Minibinder designs against a PepSY domain-containing protein from Roseobacteraceae

Target sequence: MSKLLLSTAAVLMLAAPAFAEDMKCNVPDQTTWMSQEDLTTMYVEQGYEVKNIKIDEGCYEIYGIDANGERVEIYVDPVTGIPVDAMSEESSDS

Starting binder: SEPLSEEEIEEEIEEVNKRIEEVLELIEEIEKHLKVSKKIEKLFSLIRSVARHKKERIKEQPNEQAFQNAHAALRKHMAILRRIKRRN

Predicted structure:
């Protein structure tokens, strides 16, 4: 069936990939970022214990404990407050 | 650098509230028509939390920075939700 016809489009060799893959988040205008206080509040509401928040690779990075009691390090888009892995399309699982 | 008039502030608050309602309505529409994963359910809960917080923030400090912050987040939330709807 035609489910694998995508392979040819993925090889588009435009130079753009060389610049985009250096950082997890590309949101340089920090005036649009939510505050770390607000981010902490929202994640605590979701059941996290937030130990620290750092900025790394253009993202917020949350260090803490999840609702299951496990240690986590989460890269978060600082504008949306959403984990970057939740924003990517994980179509490989389907 | 001119401060917003009271009328402009009211208009901006109403615009942000309209965007928030659009986000929340799209979440509800997706939940009605699709079976979403637990990962996506958590994402929706987080988006709702952010929207609630932006609504409170613009009431507390109705200034250009707060409006710009709210619009930027809500615009990206809509894009994420539209992508989820298309994939399912």
């Amino acid at each position: 069936m035609s489910k694998l016809l995508l392979s040819t489009a993925a090889v588009l060799m435009l130079a753009a990939p060389a610049f985009a893959e250096d950082m997890k988040c590309n949101v340089p205008d920090q005036t649009t970022w939510m505050s770390q206080e607000d981010l902490t509040t929202m994640y605590v509401e979701q059941g996290y214990e937030v130990k620290n928040i750092k900025i790394d690779e253009g993202c917020y990075e949350i260090y803490g404990i999840d609702a299951n009691g496990e240690r986590v390090e989460i890269y978060v888009d600082p504008v949306t407050g959403i984990p970057v892995d939740a924003m990517s399309e994980e179509s490989s699982d389907s | 650098s001119e401060p917003l008039s009271e009328e402009e502030i009211e208009e901006e608050i109403e615009e942000v509230n309209k965007r928030i309602e659009e986000v929340l309505e799209l979440i509800e529409e997706i939940e009605k028509h699709l079976k979403v994963s637990k990962k996506i359910e958590k994402l929706f809960s987080l988006i709702r939390s952010v929207a609630r917080h932006k609504k409170e923030r613009i009431k507390e400090q109705p200034n250009e920075q707060a409006f710009q912050n709210a619009h930027a987040a809500l615009r990206k939330h809509m894009a994420i939700l539209r992508r989820i709807k298309r994939r399912n």

All structures and binding outcomes here were predicted by computation, not measured.

1. K39→I/S49→A/R52→P was assessed, and the binder was predicted to underperform the starting design by a wide margin. On binder helix 2, S49 had hydrogen-bonded to target E45, R52 had formed a salt bridge with it, and K39 had grazed target D85 and A86. The variant could not be placed reliably on the target. Proline tends to break helices and was a plausible culprit, but its effect was not isolated.

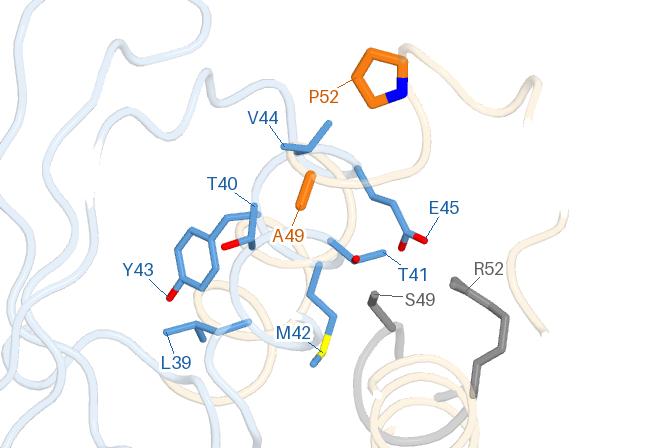
S49→A and R52→P laid onto the earlier design's pose near target M42, Y43 and E45, with old side chains gray, new ones orange and target residues blue. The close-ups each come from a single predicted structure, whose polar contacts are dashed; the text counts only contacts that most of the models share.

2. The H53→Q/Q65→V/A73→T variant was built from the starting design, and was predicted to be much the weaker binder. H53 had rested against target M42, while on helix 3 Q65 had met target T31 and A73 target V79. No dependable arrangement of the complex emerged, so there were no new contacts to explain the loss.

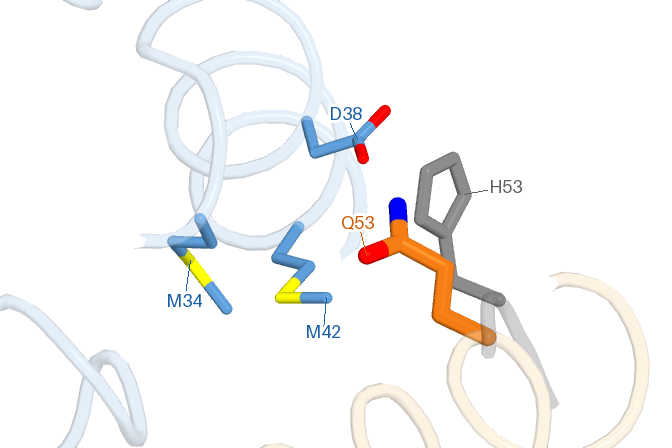
H53→Q with target M34, D38 and M42.

3. S49→G/A73→I/R87→Q was worth a look, because it severely impaired predicted binding. Again the binder had no clear placement. Glycine removed the hydroxyl that had bonded to target E45 and may have loosened helix 2, while isoleucine may have been too bulky beside target V79. R87, at the end of helix 3, had only brushed target E89 and E90.

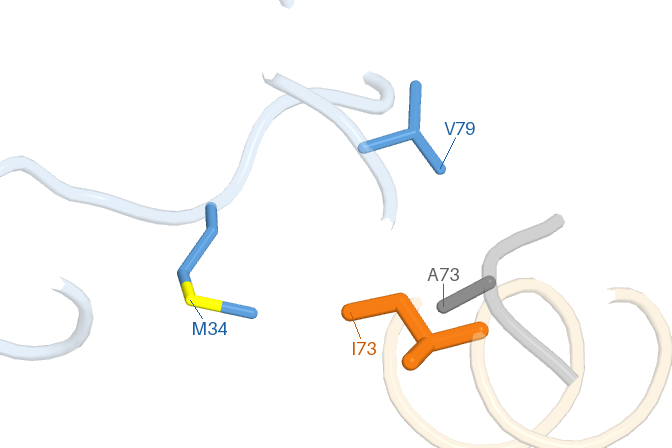
A73→I with target M34 and V79.

4. With K39→I/L43→F/R87→L, the binder was predicted to grip the target worse than the starting design. On helix 2, F43 kept leucine's contact with target I82 and added target P83 and A86. I39 reached target E90 and binder I80 gained target I82, while L87 had no lasting partner. The added packing did not explain the decline.

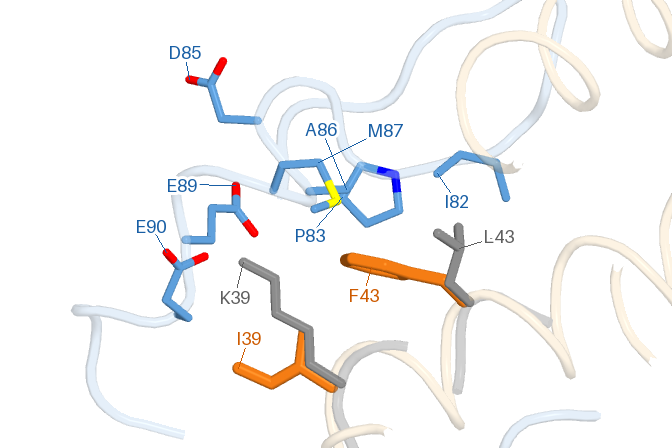
L43→F and K39→I with target I82, P83, A86 and E90.

5. In terms of predicted binding, K54→I/R57→N/Q65→Y was a step backward from the starting design. Helix 2 lost the salt bridge from R57 to target D38 and the faint touch of K54 on target M34. Y65 hydrogen-bonded to the backbone of target T31 and W33, but binder N69 lost its bond to W33, and V50 and A72 parted from target M34 and T32, respectively. The losses may have outweighed the new bonds.

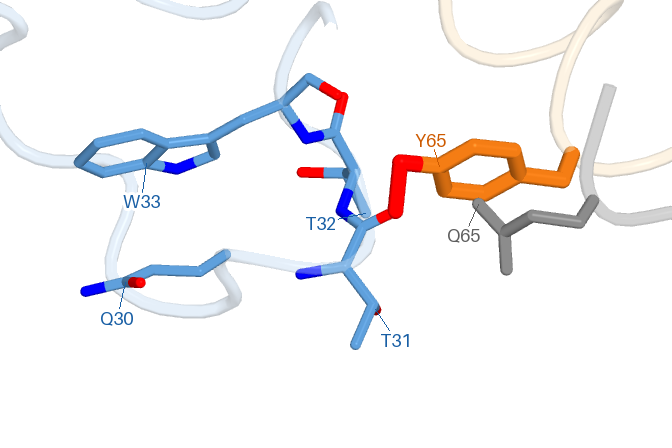
Q65→Y with target Q30, T31, T32 and W33.

6. K76→L was assessed, and the binder was predicted to underperform the starting design. On helix 3, K76 had lain against target V79 and T80 and formed a salt bridge with target D77. Leucine kept the packing but not the charge pair, and binder V50 and Q68 lost target M34 and T32, respectively. As the only edit, it suggested that lysine's charge mattered here.

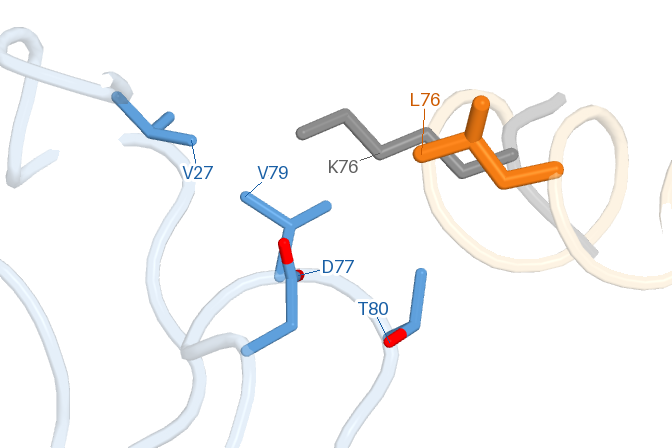
K76→L with target V27, D77, V79 and T80.

7. The E29→D variant was built from the starting design, and its modelled binding was neither stronger nor weaker. Neither acid at this helix 1 position made sustained contact with the target. Binder Q68 slipped off target T32 at no evident cost, and the edit was not kept.

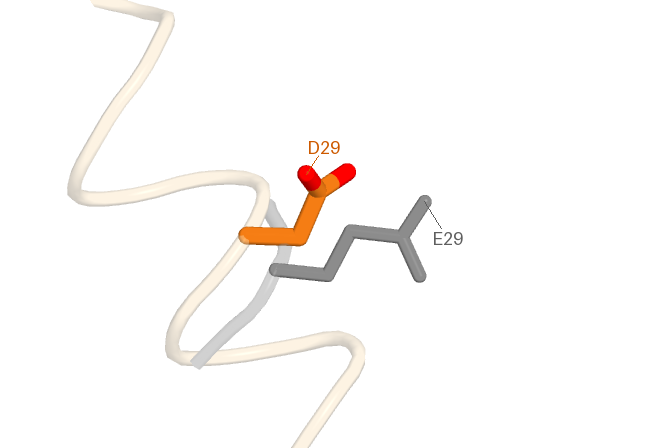
E29→D, with no target residue near enough to be drawn.

8. L43→Y/K76→Q/R83→Y merited a look, because it greatly impaired predicted binding. Q76 stayed against target V79 and T80 but lacked the salt bridge to target D77, a likely contributor given design 6. Y43 touched target M87 as well as I82, while Y83 on helix 3 gave up arginine's contact with target E89. Binder N69 traded its bond to the backbone of target W33 for packing against W33 and M34. The starting design remained the best design so far.

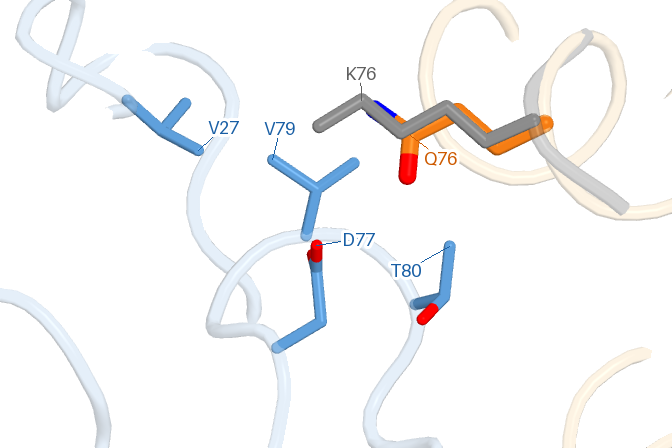
K76→Q with target V27, D77, V79 and T80.

9. With N69→E, the binder was predicted to grip the target better, and it became the best design so far. On helix 3, N69 had hydrogen-bonded to the backbone of target T32 and W33. E69 retained only the packing against T32, and binder R57 lost its salt bridge to target D38. The gain belonged to this edit alone, but the contacts did not account for it.

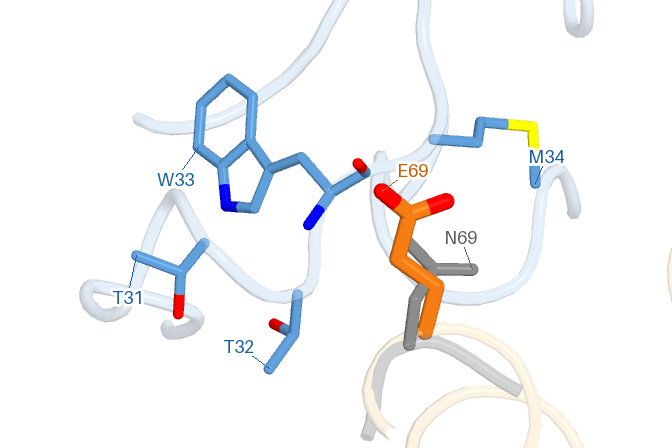
N69→E with target T31, T32, W33 and M34.

10. In terms of predicted binding, R52→S was neither a gain nor a loss relative to design 9, and it was not kept. Serine gave up the salt bridge to target E45, while the one between binder R57 and target D38 returned. Either the E45 pairing contributed little, or one bridge made up for the other.

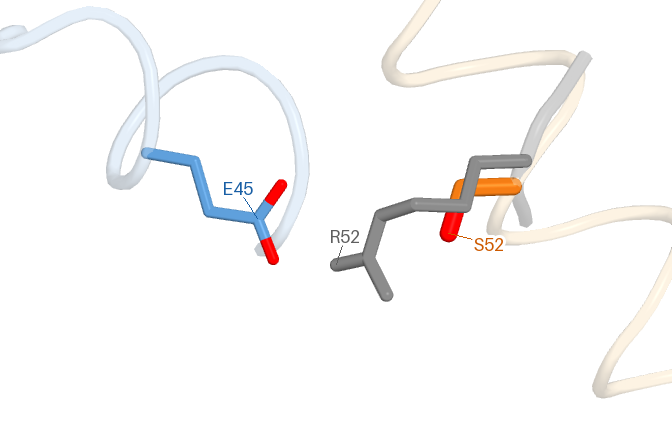
R52→S with target E45.

11. K54→D/Q65→D/A72→V was assessed, and the binder was predicted to fall far short of design 9. There, Q65 had hydrogen-bonded to the backbone of target T31 and K54 had skimmed target M34; neither aspartate held a contact. On helix 3, V72 met target V79, whereas alanine had met target T32. Added negative charge near an acidic target, or extra bulk at 72, could have been responsible.

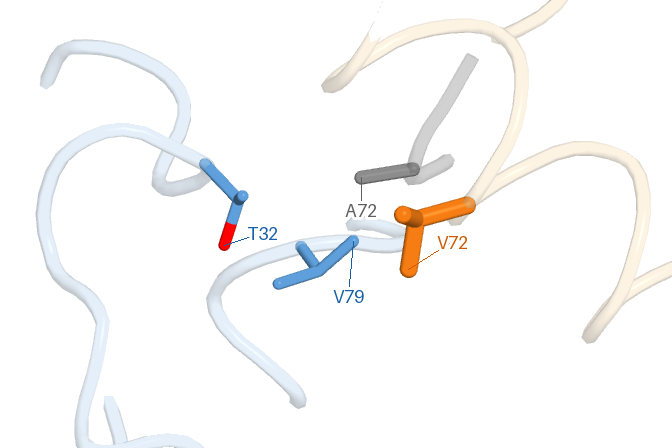
A72→V with target T32 and V79.

12. The S45→N/H53→L/Q68→I variant was built from design 9, and was predicted to be the stronger binder. L53 lay against target D38 and T41, replacing histidine's contacts with target M42 and E45, and binder R57 regained its salt bridge to D38. N45 on helix 2 held target Q46, as serine had, now through a backbone hydrogen bond. I68 on helix 3 stayed on target T32 but lost glutamine's bond to target T31. Leucine may have fitted the target helix better, though no edit was isolated. All three were carried forward.

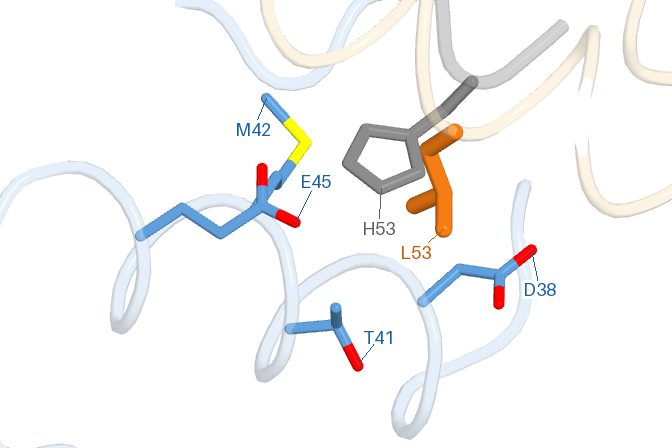
H53→L with target D38, T41, M42 and E45.

13. Q65→Y/I68→L/E69→A was worth a look, because it left predicted binding about level with design 12. A69 touched target T32 rather than W33 and removed a negative charge near target D38. Y65 exchanged a backbone hydrogen bond for packing at target T31, and L68 lost target T32. Reduced repulsion may have offset the lost contacts. The edits were not kept.

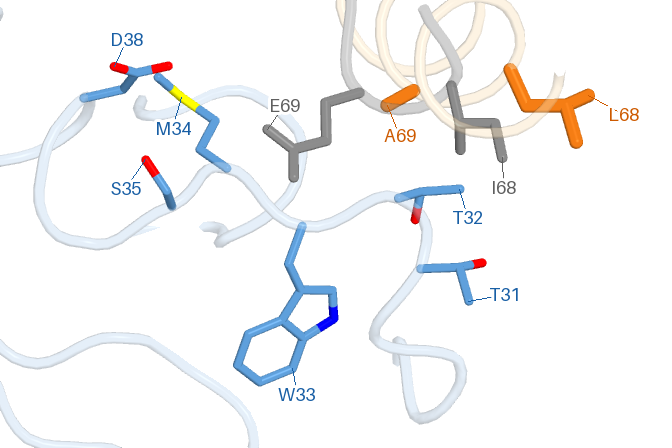
E69→A and I68→L with target T31, T32, W33 and D38.

14. With N45→H/L53→F/I80→M, the binder was predicted to grip the target worse than design 12. H45 lost the bond to target Q46, F53 added target M42 to leucine's partners, and M80 on helix 3 stayed against target M87. Binder L46 came away from target Y43, Q46 and P83, suggesting that the larger rings had disturbed the seating of helix 2.

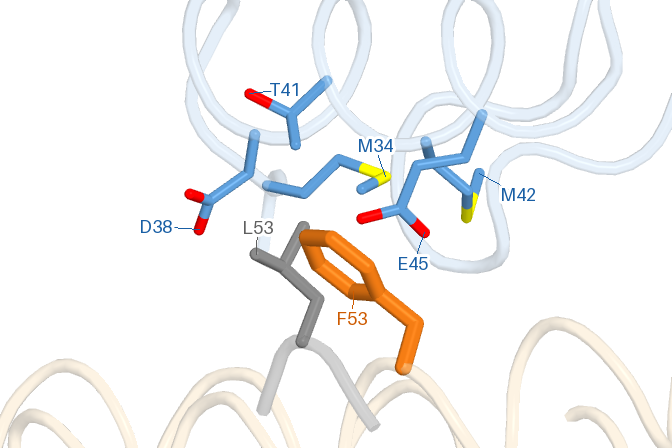
L53→F with target D38, T41, M42 and E45.

15. In terms of predicted binding, E21→D/L43→T/H77→V was an improvement over design 12, giving a new best design so far. On helix 3, V77 stayed against target T80 without histidine's bond to its backbone. T43 only grazed target I82 and A86, and position 21 on helix 1 had no steady partner before or after. Binder K39 gained a hydrogen bond to the backbone of target D85, S49 bonded to target Q46, and A73 met target V79, although L53, I68 and E69 each lost some packing. Smaller side chains at 43 and 77 may have let the helices settle differently.

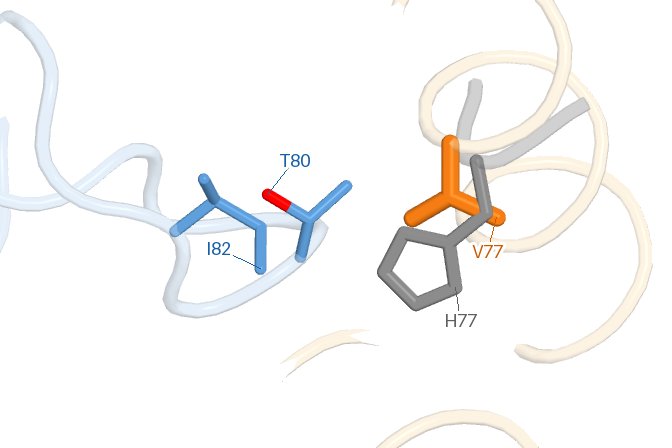
H77→V with target T80 and I82.

16. K18→A/I40→T/E69→Q was assessed, and the binder was predicted to perform like design 15. Positions 18 on helix 1 and 40 on helix 2 made no lasting target contact in either form. Where E69 had hardly reached the target, Q69 leaned on target T32 and hydrogen-bonded to the backbone of target W33. These contacts brought no evident net benefit, and the edits were not kept.

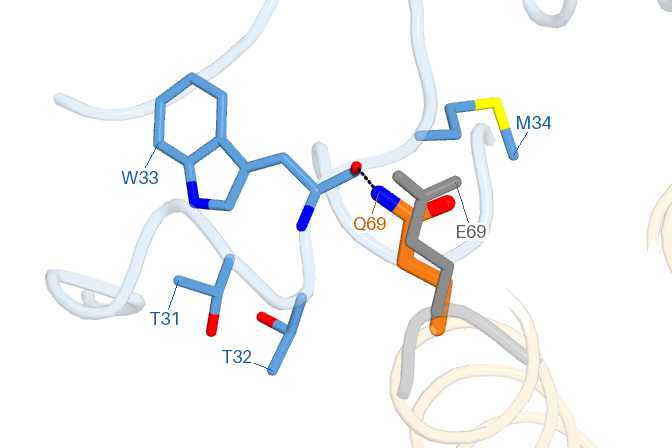
E69→Q with target T31, T32, W33 and M34.

Design 15 was the best overall, and was predicted to bind far better than the start, with a confidently modelled interface. It carried E21→D/L43→T/S45→N/H53→L/Q68→I/N69→E/H77→V.

Final binder: SEPLSEEEIEEEIEEVNKRIDEVLELIEEIEKHLKVSKKIEKTFNLIRSVARLKKERIKEQPNEQAFIEAHAALRKVMAILRRIKRRN

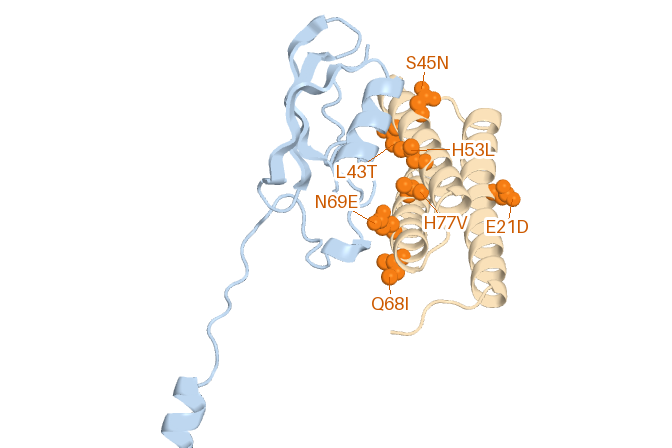
The whole final complex, with the target pale blue, the binder pale orange and side chains that differ from the start as orange spheres.

The predictions favored a largely nonpolar face on binder helices 2 and 3, with basic residues meeting the target's acids. L46, V50 and L53 covered target M42, with L46 also reaching target Y43, Q46 and P83. Small A72, A73 and V77 met target T32, V79 and T80, respectively, while I80 and I84 met target I82 and M87. Binder K39, S49 and Q65 supplied hydrogen bonds. Lysine at 76, paired with target D77, was the best-supported charge; the bridges from R52 to target E45 and R57 to target D38 appeared individually dispensable. At binder position 69, glutamate was favored over asparagine, and alanine and glutamine were tolerated alongside other edits.

The predictions disfavored removing the charge at binder position 76. Less certainly, since these edits came in groups, they also disfavored aromatic residues at 43, phenylalanine at 53, larger side chains at 72 and 73, loss of serine at 49, aspartates at 54 and 65, and proline within helix 2.